The target is a DUF4325 domain-containing protein from Fusobacteriia, possibly just one domain of it.

Target sequence: MHIIVKNFLELGRDVLYSNIKRNFEKGKKLVLDFRGIDEIDEEFLGETLGRVIEEHNFQAISTQINFINVNNDIKKSIKKLI

Starting antibody Fv, numbered sequentially along each chain: VH: DVKLVESGGGLVKLGGSLKLSCAASGFTFSEYLMSWVRQTPEKRLELVAVIWANSFLDYYPDTVKGRFTISRDNAQNTLYLQMSSLKSEDTALYYCARGTDLPISALEYWGQGTTLTVSS VL: DVVMTQTPLSLPVSLGDQASISCRSSQSVLSTGGNNYLHWYLQKPGQSPKLLIYKASNRASGVPDRFSGSGSGTDFTLKISRVEAEDLGVYFCSQDLYKLITFGGGTKLEIK

All structures and binding effects here are model predictions, and experiments might show something different.

Do VH L102→V and VH L107→Y make the predicted association less stable? No, stability is about the same. In CDR-H3, VH L102 rests against target Q64, while the shorter valine finds no steady partner. Either residue at VH 107 only grazes target Q59. The leucine's contact seems to count for little, and the starting design remains the baseline.

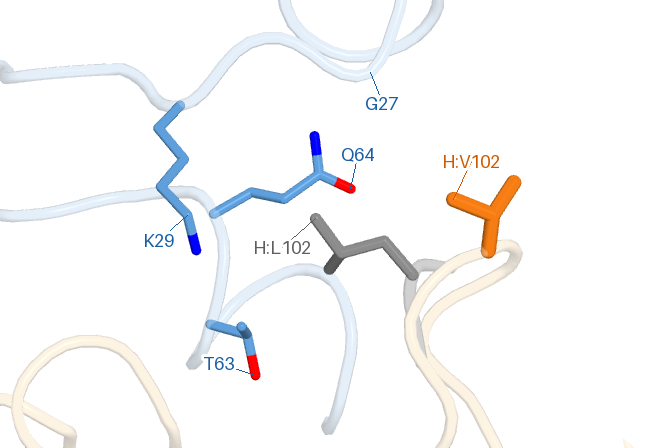
VH L102→V near target K29 and Q64, with the old side chain gray, the new one orange and the target blue. Only one of the repeated predictions is pictured each time, with dashes for its possible hydrogen bonds; the description keeps to bonds found in a majority of the models.

Are VH Y59→E, VL K99→Y and VL I101→D together predicted to be affinity-enhancing, affinity-reducing or affinity-neutral? Affinity-neutral. VH Y59 lies against target K79 and I82 and hydrogen-bonds to the K79 backbone; glutamate trades this for a salt bridge to K79. Tyrosine at VL 99 covers target F58 and I82 as lysine does, and VL 101 stays peripheral. Gains and losses may cancel, and the baseline stands.

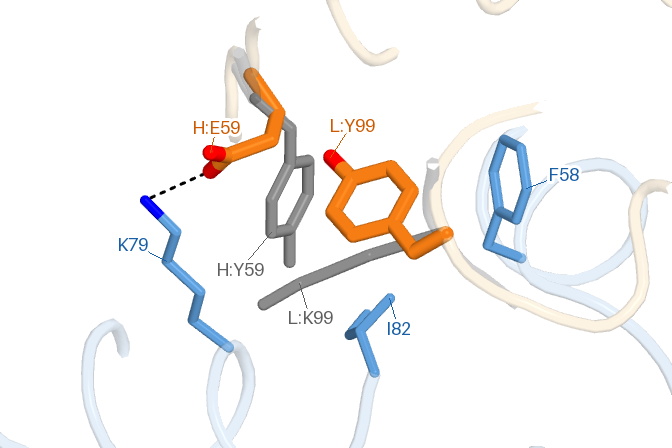
VL K99→Y and VH Y59→E beside target F58, K79 and I82.

Is the variant with VH F56→D and VH L107→A a predicted improvement over the baseline? No, it is a step backward and is dropped. VH F56, in CDR-H2, nestles among target F67, V70, K75 and I78, whereas VH L107 hardly reaches the target. The variant cannot be placed reliably, but a small charged group would plausibly suit that largely hydrophobic patch poorly.

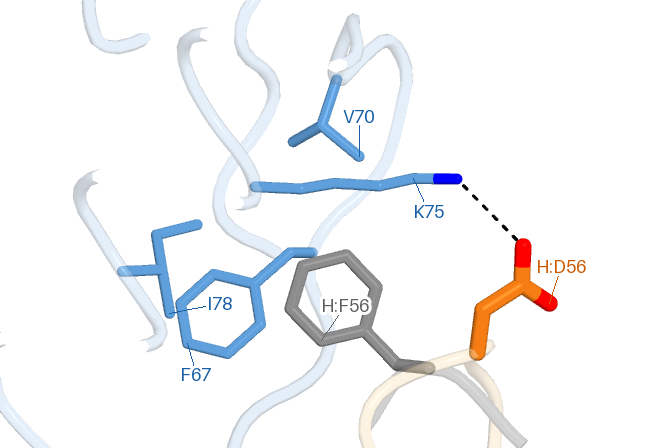
VH F56→D by target F67, V70, K75 and I78.

If we introduce VH F56→L, VL S31→K and VL D96→L, does predicted binding go down? Yes, it drops sharply, so the baseline stays. Besides the VH F56 ring, this round removes VL S31, which hydrogen-bonds to the target E55 backbone, and VL D96, which bonds to target N57 and Q59. Leucine cannot supply aspartate's side-chain bonds, but with no trustworthy pose the blame cannot be divided.

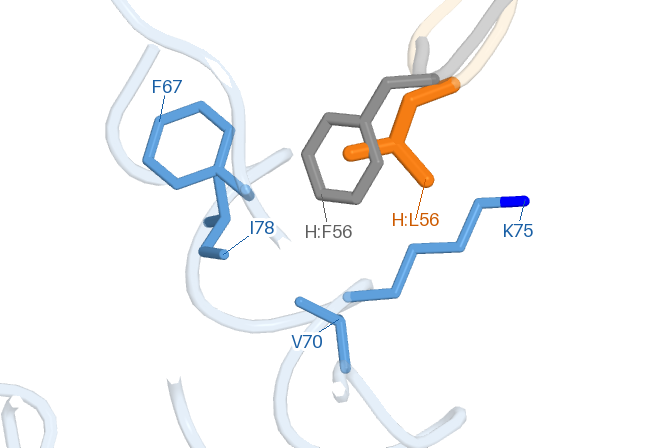
VH F56→L with target F67, V70, K75 and I78.

How would predicted binding shift with VH Y59→M, VL Y37→K and VL K99→R? It would likely weaken greatly, and none is kept. In the baseline, VH Y59 meets target K79 and I82, VL Y37 lies on target H56 and N57, and VL K99 touches target F58 and I82. Swapping the tyrosines for flexible chains may cost fit, though the new contacts are too uncertain to tell.

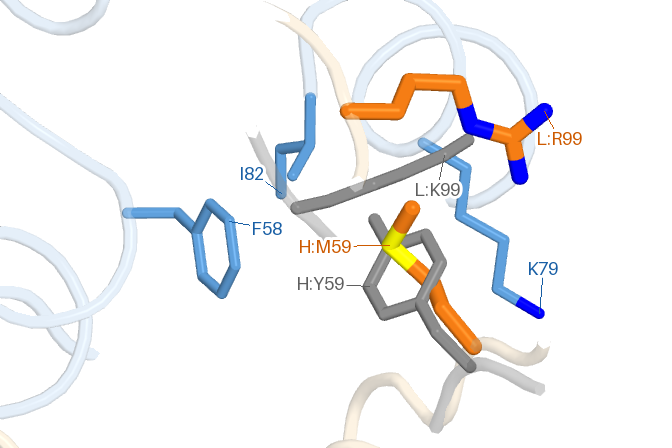
VL K99→R and VH Y59→M near target F58, K79 and I82.

Would you expect VH E31→N, VH S105→N and VL Y37→L to help engage the target? No, they are predicted to hinder engagement and are discarded. Neutral asparagine cannot keep VH E31's salt bridge to target K29, and leucine lacks the flat face VL Y37 offers target H56 and N57. VH S105 only skims target N57. The variant's pose is uncertain, so either loss is merely a candidate explanation.

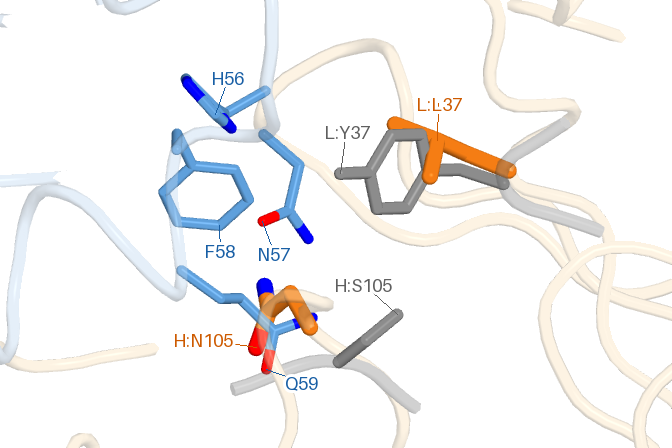
VL Y37→L and VH S105→N, laid onto the earlier design's pose, near target H56 and N57.

Do VH L57→F, VH L102→Y and VL K99→P make the modelled association less stable? No, it becomes more stable, and this is the new baseline. At VH 57, phenylalanine adds target I78 and I82 to leucine's K75 and K79. VH Y102 reaches target F24, E25 and H56, with a backbone hydrogen bond to Q64, the leucine's sole partner. VL P99 keeps target F58 but lets go of I82. Nearby, VH D101 gains a salt bridge to target K29. The broader rings probably help, though no replacement is isolated.

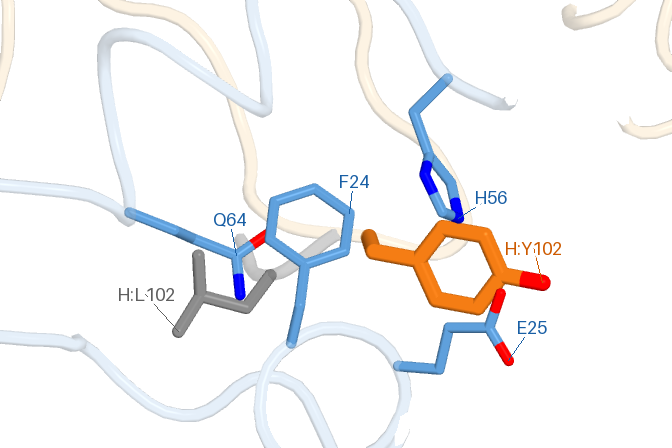
VH L102→Y, with the old binder laid onto the new pose, among target F24, E25, H56 and Q64.

How would you categorise the predicted effect of VH F57→E with VH Y102→D: enhancing, reducing or neutral for affinity? Affinity-reducing, so both rings stay. VH E57 forms salt bridges with target K75 and K79 but abandons I78 and I82. VH D102 holds none of the tyrosine's contacts, and its charge may be unwelcome near target E25. Charge pairing apparently does not repay the lost packing.

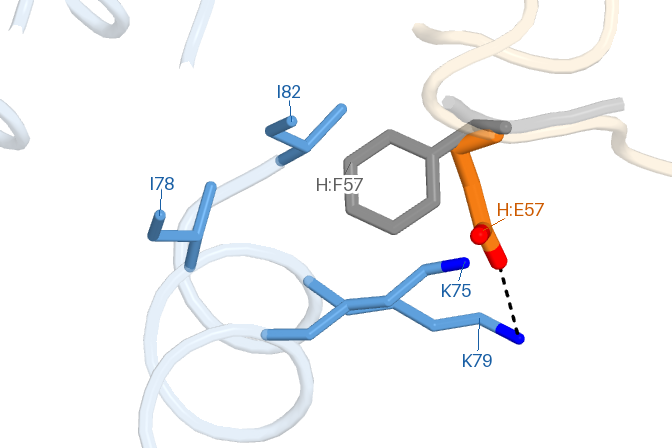
VH F57→E beside target K75, I78, K79 and I82.

Does the variant with VH Y102→L and VL P99→K improve on the baseline's predicted binding? No, it falls behind and is set aside. VH L102 retreats to target Q64, leaving F24, E25 and H56, and the VH D101 salt bridge disappears. Either residue at VL 99 touches target F58. This points toward the tyrosine as the more important loss.

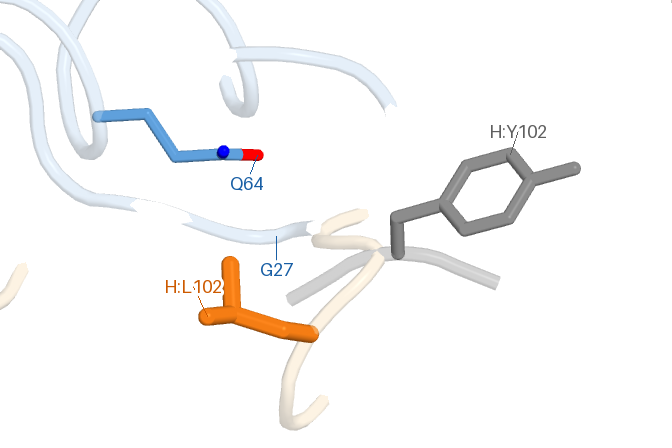
VH Y102→L, with the old binder laid onto the new pose, near target G27 and Q64.

With VH W52→M and VL P99→K, does computed binding go down? No, it goes up, and the pair enters the baseline. In CDR-H2, VH W52 contacts target F58, S62 and I82 and hydrogen-bonds to the S62 and I65 backbones; methionine keeps only a contact with S62. VL K99 retains target F58 and adds a hydrogen bond to the I82 backbone. With so much contact surrendered, the contacts do not readily explain the gain.

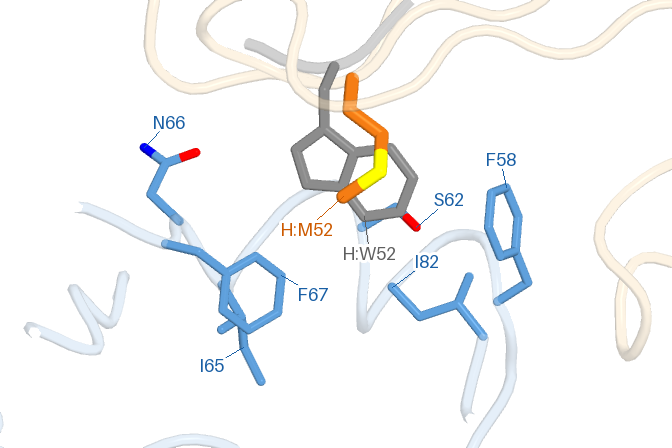
VH W52→M near target F58, S62, I65 and I82.

How would modelled binding shift if the binder took on VH L33→P, VL Y98→G and VL K99→P? It would probably strengthen, and all three are carried forward. In CDR-H1, VH P33 keeps leucine's contacts with target S62 and T63 but gives up F58, which VH M52 now reaches. VL 98 only brushes target F58 before and after. VL P99 stays on F58 without lysine's hydrogen bond. The loops may settle better around this target ring, but the cause is uncertain.

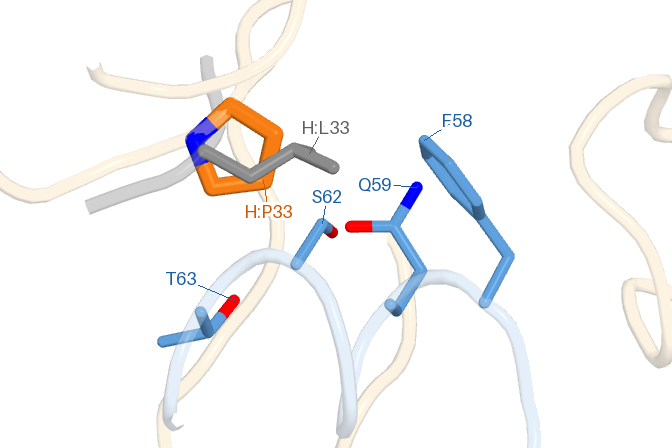
VH L33→P beside target F58, S62 and T63.

Should VH P33→S and VH A53→H help the binder engage the target? No, predicted engagement seems unaffected, and the baseline is unchanged. Serine adds hydrogen bonds to target S62 and T63, where proline simply packs. VH A53 scarcely meets target S62, while histidine leans on T63 and N66 and bonds to the I65 backbone. The new bonds may only replace those these polar groups make with water.

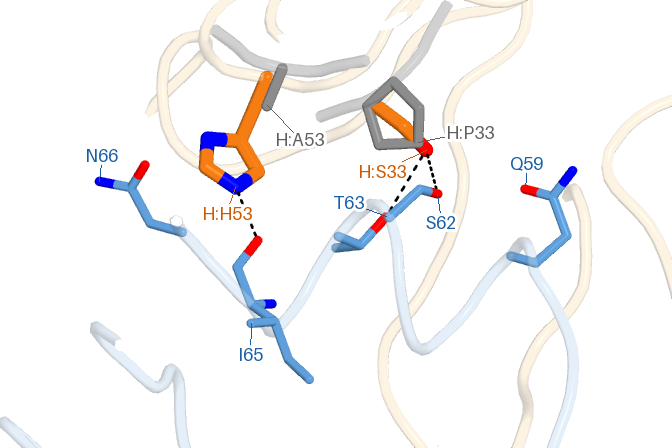
VH P33→S and VH A53→H near target S62, T63, I65 and N66.

Do VH S35→Y, VH F56→Y and VH F57→Y destabilise the predicted association? Yes, it becomes far less stable, and they are rejected. VH Y56 keeps target V70 and K75 but loses F67, I78 and a backbone hydrogen bond. VH Y57 holds target I78, K79 and I82, exchanging packing on K75 for a bond to its backbone. VH 35 remains marginal despite its added bulk. The hydroxyl at VH 56 may fit the hydrophobic patch badly, though it is not tested alone.

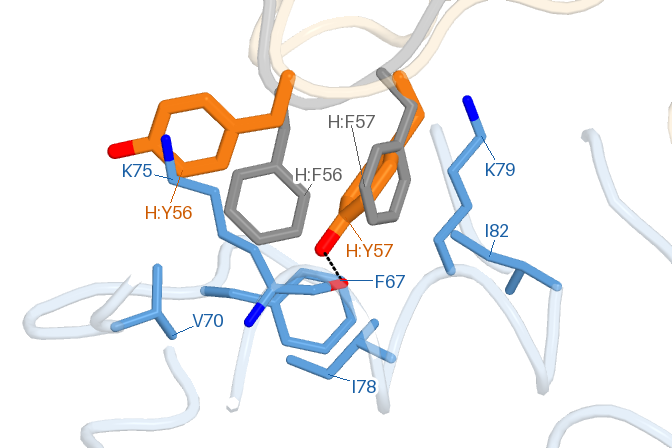
VH F57→Y and VH F56→Y along target F67, V70, K75, I78, K79 and I82.

Where do VH Y32→E, VH G99→Y and VL D96→L fall in prediction: affinity-enhancing, affinity-reducing or affinity-neutral? Affinity-reducing, so the baseline holds. Glutamate at VH 32 all but loses tyrosine's contact with target T63, while VH Y99 settles against Q59, which glycine hardly touches. In CDR-L3, VL L96 keeps the backbone hydrogen bond to target N57 but loses aspartate's side-chain bond. The added packing apparently fails to offset these losses.

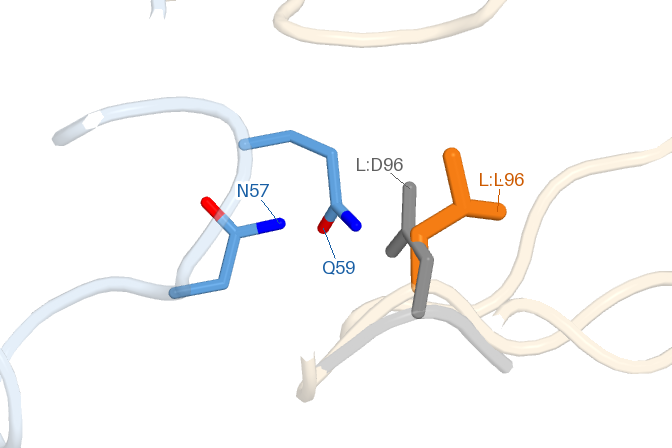
VL D96→L beside target N57 and Q59.

Is the variant with VH E31→D, VL Y37→F and VL D96→S expected to bind better than the baseline? No, it is a large step backward and is not adopted. VH 31 stays at the fringe of target K29 and T63, VL F37 still lies on target H56 and N57, and VL S96 preserves the hydrogen bonds to N57. Although VH Y102 slips off target Q64, such similar contacts leave the drop unexplained.

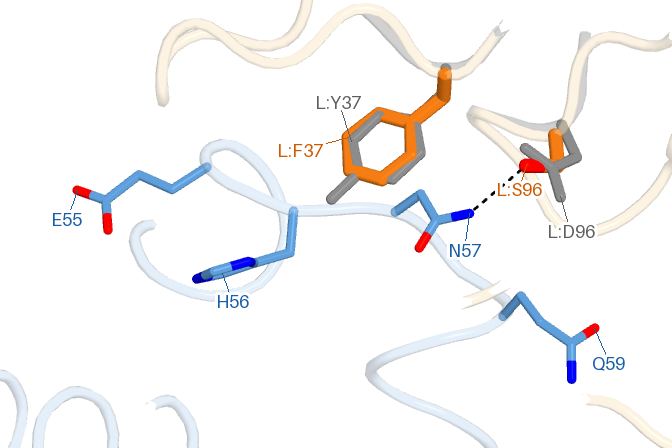
VL Y37→F and VL D96→S near target E55, H56, N57 and Q59.

The best design comes from round 11 and differs from the start by VH L33→P, W52→M, L57→F and L102→Y, plus VL Y98→G and K99→P. Its predicted binding is far better than the start's, with moderate confidence in the interface.

Final sequence: VH: DVKLVESGGGLVKLGGSLKLSCAASGFTFSEYPMSWVRQTPEKRLELVAVIMANSFFDYYPDTVKGRFTISRDNAQNTLYLQMSSLKSEDTALYYCARGTDYPISALEYWGQGTTLTVSS VL: DVVMTQTPLSLPVSLGDQASISCRSSQSVLSTGGNNYLHWYLQKPGQSPKLLIYKASNRASGVPDRFSGSGSGTDFTLKISRVEAEDLGVYFCSQDLGPLITFGGGTKLEIK

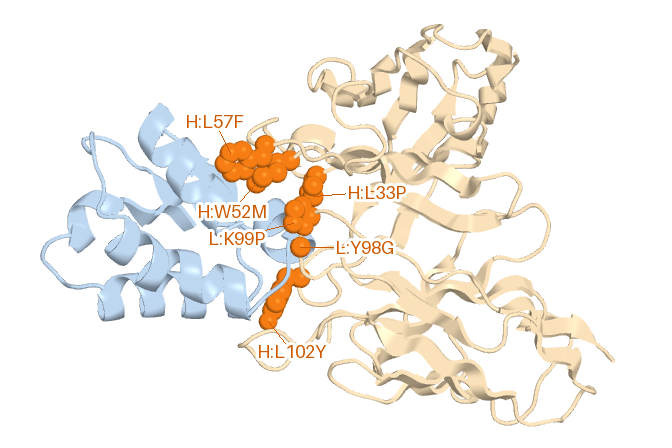
The final complex, with the target pale blue, the binder pale orange and side chains that differ from the start as orange spheres.

The predictions favor phenylalanines at VH 56 and VH 57 over the target surface formed by F67, V70, I78, I82 and the stems of K75 and K79. They favor tyrosine at VH 102, spanning target F24, E25, H56 and Q64, beside VH D101 paired with target K29. Around target F58 and S62, modest nonpolar side chains suffice: VH P33, VH M52 and VL P99.

Along target E54 to N57, the predictions favor keeping the hydrogen bonds of VL S31, T32 and D96, together with the VL Y37 ring. Every variant altering VH F56, VL Y37 or VL D96 fares worse, even with conservative replacements, although always alongside other changes. The predictions argue against trading the aromatic contacts at VH 56, 57 and 102 for acidic groups, and against assuming that an extra hydrogen bond or salt bridge means tighter binding.